Biochemist: A phenylalanine on one of the target's helices lies against the nanobody's CDR3 loop. The target is an Smr domain-containing protein from unclassified Nitrospirota, possibly just one domain of it.

Target sequence: MPEALEEVERFLDRATLSGFSSAMIIHGIGTGALKMAVTELLKDHPLVSALRPGKPEEGGPGVTVAELKT

Starting nanobody: QVQLQESGGGLVMTGGSLRLSCAVSGRTISTLVMAWFRQAPGKEREFVSGMIVIIDKTYSADSVKDRFTISRDKTKNTVYLQMNSLKPEDTAVYYCAATGFAVDGPNTEEELYDYWGQGTQVTVSS

This is the structural model for those sequences.
């Protein structure tokens, strides 16, 4: 769990520095623990302007989409 | 822990074909963005082809998009790179890479990938 959250943090830094406006975090469905942890990390994250679940064409409930502050 | 193992490299004549494999352990490829990169001697590593596996969406560099095809086999937890019409300029070490994240647009920057294989040599002779 902490390793996965560290990966998310590093990814957000890289995606923001590269100028991307959104990112998909692909966590799977499982027990929902990773999804909840990712959501909690991102909901008030300084690099994230909005958070939503993935659309069906984006992978649905196994995906969380973060809109990034540019 | 996610591990990637490439295979299928070798020596081939100009115009020939090869299929590279990347076997993944530690995580299902269904939750990964998979990509192939390559590095020719004296050059920087460059993106070749990638796939957002959960939605089966693929991207390829312009220089190879007519000749190389990325595919996957979820049962074997493996991705492939089919390389056709090979040219001497395709000579490089080919690396498999993976991440759990996709950006808006192709994931073509190597810094976005967390997991890397050791590489497999492809040599295309005249």

Structural biologist: That is target F11, beside a strand running through S22 to I26. Numbering is sequential along each chain, with no antibody scheme. All structures and binding effects here come from computation, not measurement.

Biochemist: Each trial mutates the template, the best binder so far. First come G100E and L112W in CDR3. G100 shares a backbone hydrogen bond with target I26, and L112 lies against target F11 and F20. True or false: predicted binding changes very little.

Structural biologist: False; it is predicted to deteriorate. W112 adds target R14 and A15, but E100 sits near target E7, and binder D114 loses its salt bridge to R14. Charge repulsion may contribute, though either mutation could be responsible.

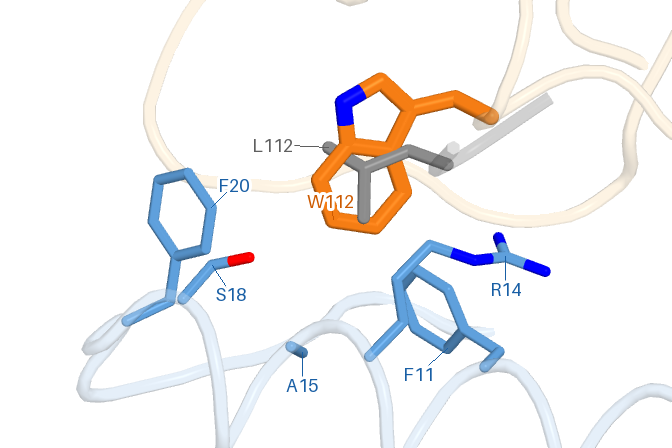
L112W near target F11, R14, A15 and F20, with the old side chain gray, the new one orange and target residues blue. The close-ups each come from a single predicted structure, whose polar contacts are dashed; a bond that most other predictions lack is treated as absent in the text.

Biochemist: A102, in CDR3, touches target M24 and pairs with its backbone. Would A102W be a stronger or weaker candidate?

Structural biologist: Weaker, the prediction says, although tryptophan also reaches target I26, E58 and V63. Binder R27 trades its bond to I26 for a salt bridge with E7, and binder I54 leaves G59, so the bulk may disturb its neighbours.

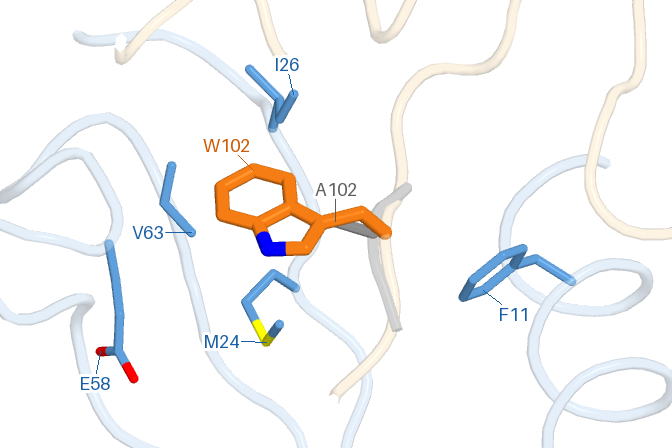
A102W with target F11, M24, I26, E58 and V63.

Biochemist: CDR2's I55 touches target E58, while CDR3's F101 rests on target E7, V8, F11 and I25. Do I55A and F101D improve binding?

Structural biologist: No, modelled binding is far worse. A55 still meets E58, while D101 keeps only F11 and I25. A charge probably suits that greasy patch poorly, though the mutations aren't separated.

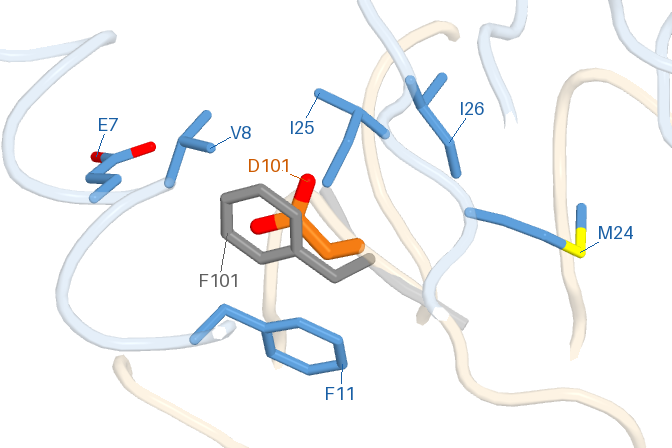
F101D with target E7, V8, F11 and I25.

Biochemist: Assume T31L and A102W go in together. CDR1's T31 grazes target I26 and G28, and A102 sits on M24. Is binding predicted to drop?

Structural biologist: No, it's predicted to rise, and this becomes the template. L31 settles on I26, W102 covers M24, I26, E58 and V63, and binder R27 forms salt bridges with target E3 and E7. Since A102W alone fared worse, T31L makes the difference here, perhaps by completing a hydrophobic cluster around I26.

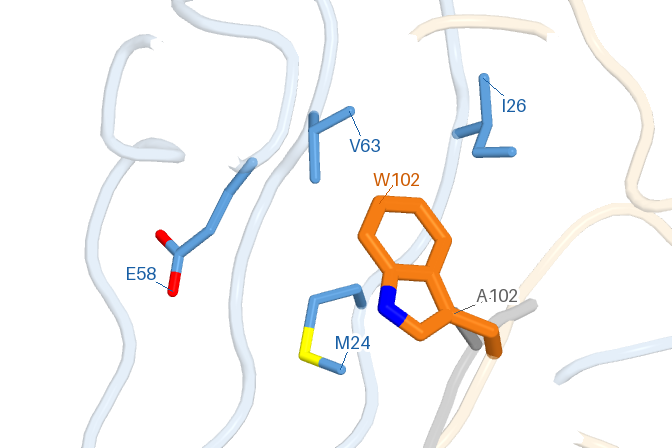
A102W with target M24, I26, E58 and V63.

Biochemist: CDR1's S30 brushes target I26, and CDR3's E111 has a backbone hydrogen bond to target R14. Characterise the outcome of S30D with E111W.

Structural biologist: Improved predicted binding, so both join the template. D30 remains peripheral, while W111 lies against target F11, R14, S18 and F20. Covering those aromatic rings is the likelier cause, though neither mutation is tested alone.

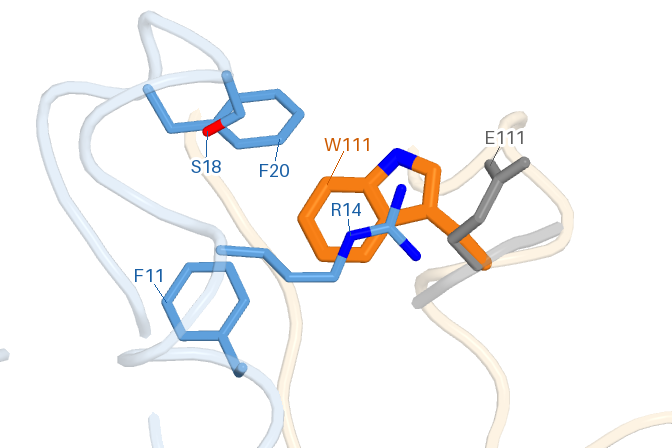
E111W with target F11, R14, S18 and F20.

Biochemist: Binder W102 spans target M24, I26, E58 and V63. True or false: W102K changes binding very little.

Structural biologist: False; predicted binding deteriorates sharply. Lysine keeps only M24, and binder L31 slips off I26. A slender, charged chain apparently cannot replace the broad ring, even with acidic E58 nearby.

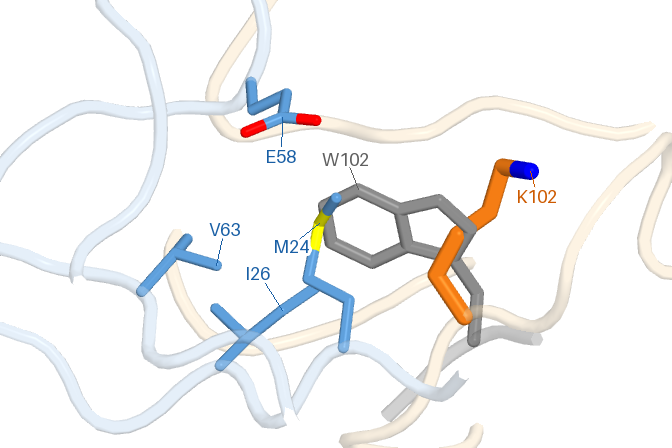
W102K with target M24, I26, E58 and V63.

Biochemist: CDR3's D104 touches target F20 and hydrogen-bonds with S21 and S22. Is D104P stronger or weaker?

Structural biologist: Much weaker, by prediction. Proline merely touches target M24, and those bonds vanish. It has neither a carboxylate nor a backbone NH, which probably explains the loss.

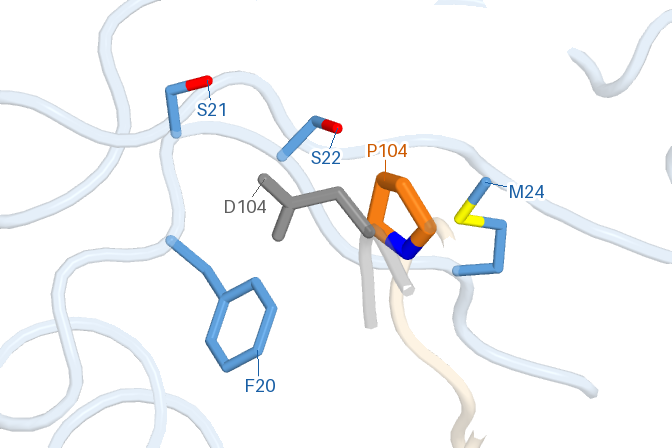
D104P with target F20, S21, S22 and M24.

Biochemist: Binder F101 contacts target F11 and I25, and V103 contacts F11 and F20. Do F101W and V103I help?

Structural biologist: No, computed binding is far worse. W101 keeps its partners, but I103 loses F11, and binder D104 loses its bonds to S21. The extra bulk may displace the loop.

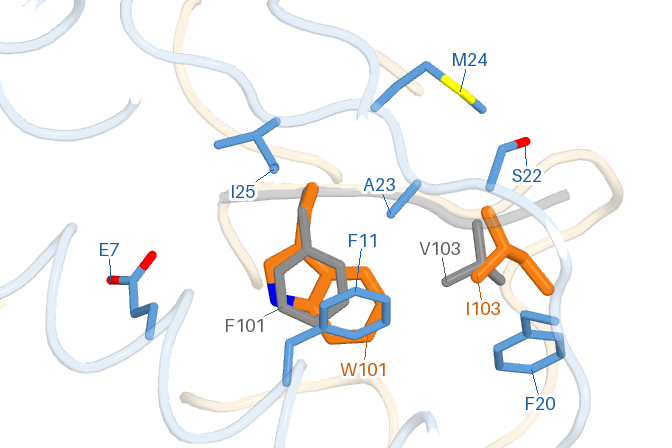
F101W and V103I with target F11, F20 and I25.

Biochemist: The backbone of binder G100 now bonds to target E7 as well as I26. With G100Y, is binding predicted to drop?

Structural biologist: Yes, steeply. The I26 bond survives, but the E7 bond goes, as do binder R27's salt bridges. There seems to be little room for a side chain.

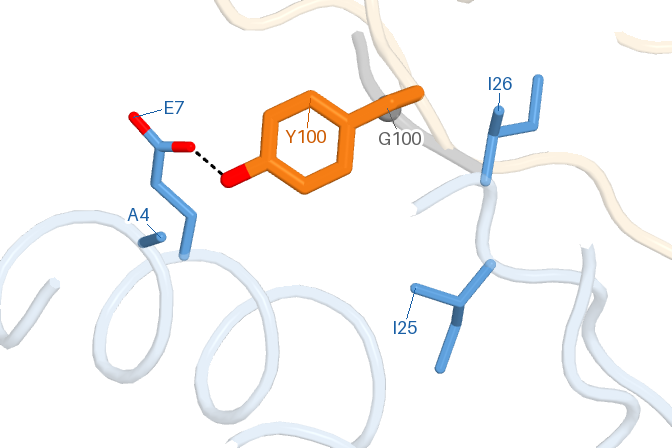
G100Y with target A4, E7, I25 and I26.

Biochemist: Binder V103 sits on target F11 and F20, and CDR3's Y115 leans on target E7 and hydrogen-bonds to it. Characterise V103L with Y115L.

Structural biologist: Severely impaired binding is predicted. L103 adds target A23, but L115 has no lasting contact, and R27's salt bridges disappear. Losing the tyrosine could account for this, though the blame may be shared.

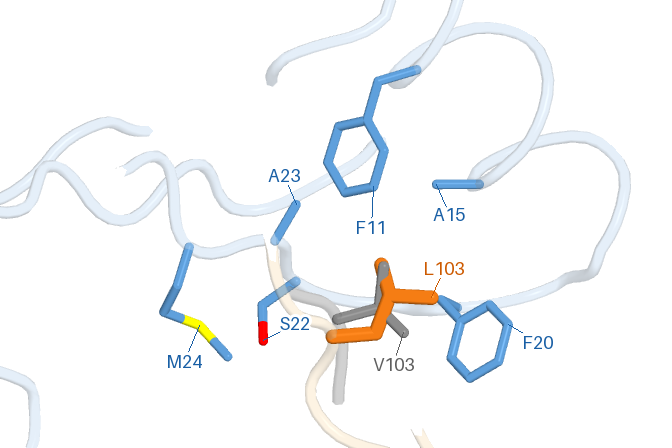
V103L with target F11, F20 and A23.

Biochemist: Take Y115S alone, replacing that partner of target E7. True or false: binding changes very little.

Structural biologist: False; modelled binding falls a long way. Serine makes no stable contact, and binder Q1 and R27 lose their hold on the target's acidic helix. A hydroxyl apparently needs the ring's reach and packing.

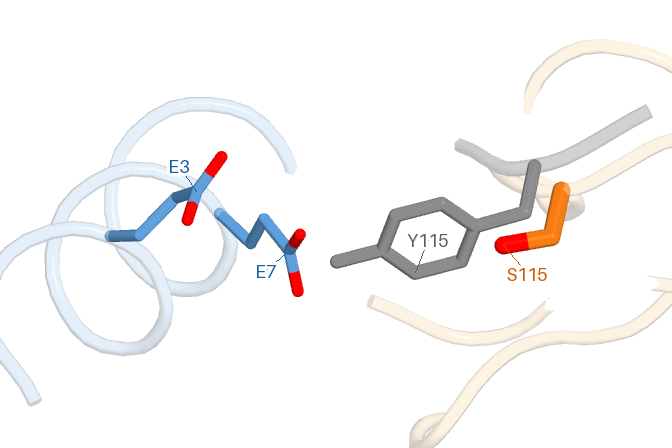
Y115S with target E3 and E7.

Biochemist: CDR3's G105 has no regular target contact. Is G105T stronger or weaker?

Structural biologist: Stronger, the prediction suggests, and it enters the template. Threonine only skims target F20, so contacts hardly explain the gain. It might stiffen the loop.

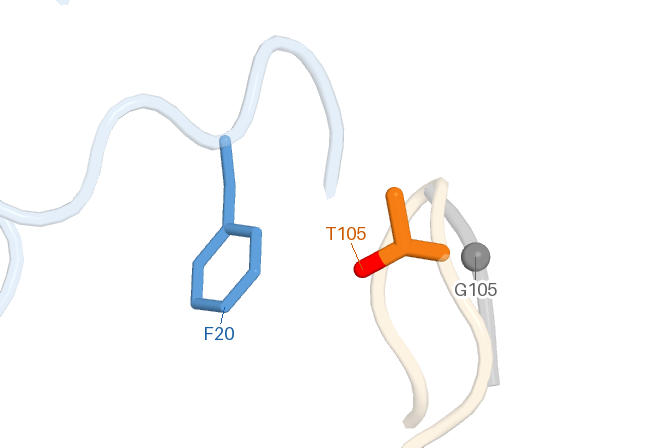
G105T with target F20.

Biochemist: Binder D104 bonds with target S21 and S22, while CDR3's Y113 just brushes target R10. Do D104Y and Y113K improve binding?

Structural biologist: No, predicted binding is far worse, and the complex is too uncertain to read contacts from. Losing the aspartate's bonds would fit the proline result, but Y113K may contribute.

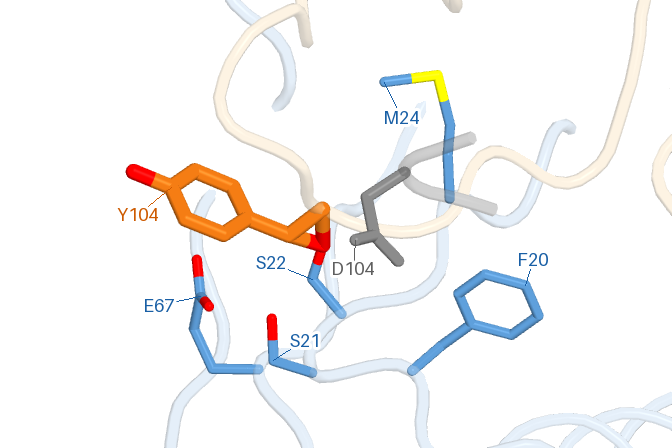
D104Y with target F20, S21, S22 and M24.

Biochemist: Assume G100Y again, on the template carrying T105. The glycine still bonds to target E7 and I26. Is a drop predicted?

Structural biologist: Yes, a large one. Tyrosine now lies against E7, yet the backbone bond to E7 and R27's salt bridges are again lost. Crowding remains the likely cause.

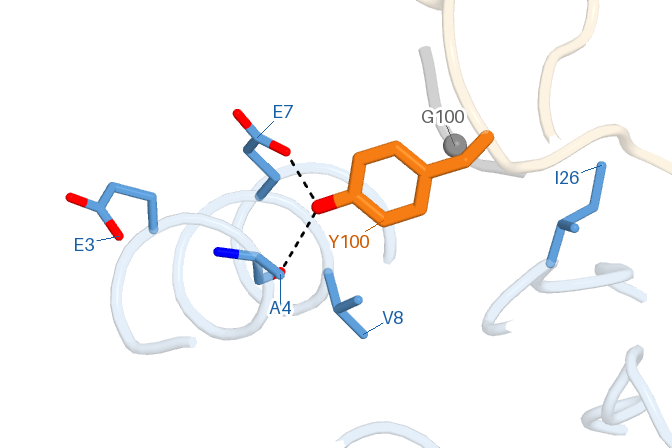
G100Y with target E3, A4, E7 and I26.

Biochemist: Characterise W102L, where the binder's tryptophan covers target M24, I26, E58 and V63.

Structural biologist: Greatly impaired predicted binding. Leucine retains M24 and I26 but misses E58 and V63, and binder L31 again leaves I26. Hydrophobicity without breadth seems insufficient in this template.

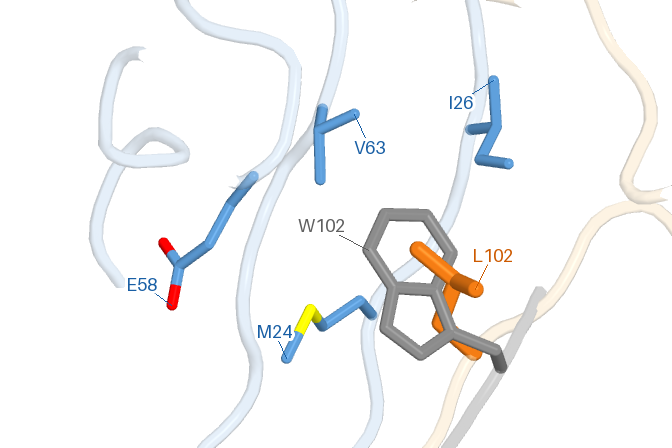
W102L with target M24, I26, E58 and V63.

Biochemist: CDR2's I54 rests on target I26 and G59. True or false: I54Y changes binding very little.

Structural biologist: True, as modelled, so the template keeps isoleucine. Tyrosine adds target G28, G62 and V63, while binder I55 loses E58. The gains and loss may cancel.

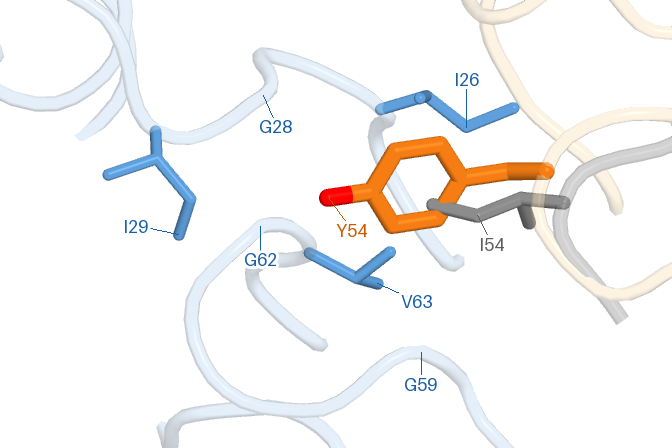
I54Y with target I26, G28, G59, G62 and V63.

Biochemist: Binder G100 and Y115 both bond to target E7, and G100 also to I26. Is G100T with Y115I stronger or weaker?

Structural biologist: Far weaker, in the prediction. T100 keeps only the I26 bond, I115 has no persistent partner, and R27's salt bridges go. Both mutations plausibly loosen the grip on E7.

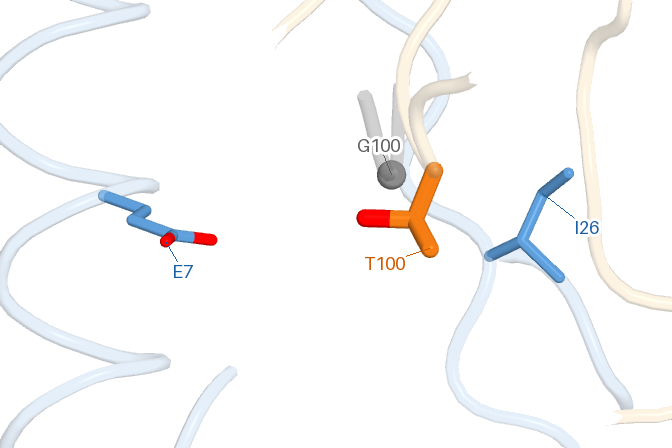
G100T with target E7 and I26.

Biochemist: CDR1's L32 makes only glancing contact with target I26. Does L32V improve binding?

Structural biologist: No, computed binding is far worse, with no reliable binding arrangement. So slight a contact doesn't explain that; leucine may support the binder's own loops.

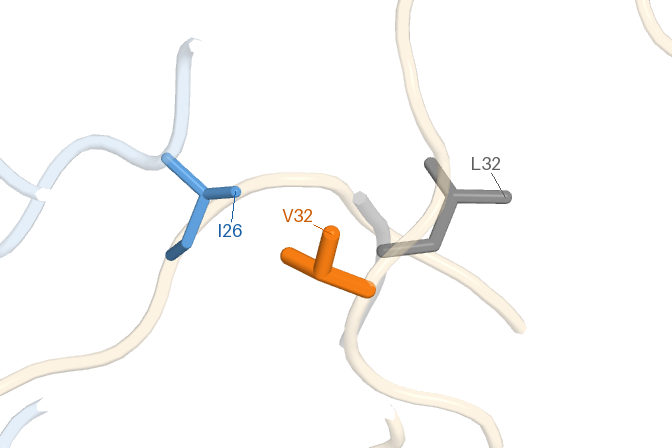
L32V with target I26.

Biochemist: Binder I55 touches target E58, and L112 lies on F11 and F20. With I55K and L112D, is binding predicted to drop?

Structural biologist: Yes, heavily, and the binder's placement becomes uncertain. Aspartate against two phenylalanines is a plausible culprit, but the lysine isn't tested separately.

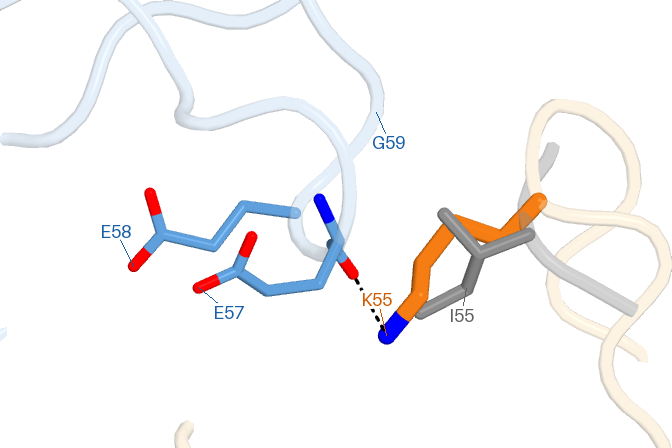
I55K with target E57, E58 and G59.

Biochemist: Which design comes out best overall?

Structural biologist: The one carrying S30D, T31L, A102W, G105T and E111W. It is predicted to bind far better than the start, with a confidently modelled interface.

Final nanobody: QVQLQESGGGLVMTGGSLRLSCAVSGRTIDLLVMAWFRQAPGKEREFVSGMIVIIDKTYSADSVKDRFTISRDKTKNTVYLQMNSLKPEDTAVYYCAATGFWVDTPNTEEWLYDYWGQGTQVTVSS

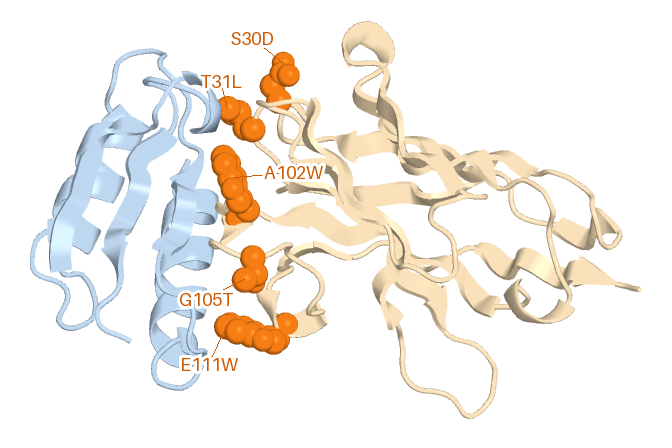
The final complex, with the target pale blue, the binder pale orange and side chains that differ from the start as orange spheres.

Biochemist: What does this target want from a binder?

Structural biologist: The predictions favor a CDR3 that pairs with the backbone of the target's strand, using G100, W102 and D104, with the aspartate also bonding to target S21. They favor hydrophobic cover for target F11 and F20 from binder F101, V103, W111 and L112. Around target M24 and I26, they favor broad W102 accompanied by L31. The acidic pair E3 and E7 suits binder R27, with Y115 reaching E7. Binder L32 and T105 are favored despite scant contact.

They argue against side chains at binder position 100, smaller residues at 102 or 115 in the final design, and replacing D104. From paired mutations only, they also caution against acids at 101 or 112 and extra bulk at 101 and 103. More contact alone does not ensure better predicted binding.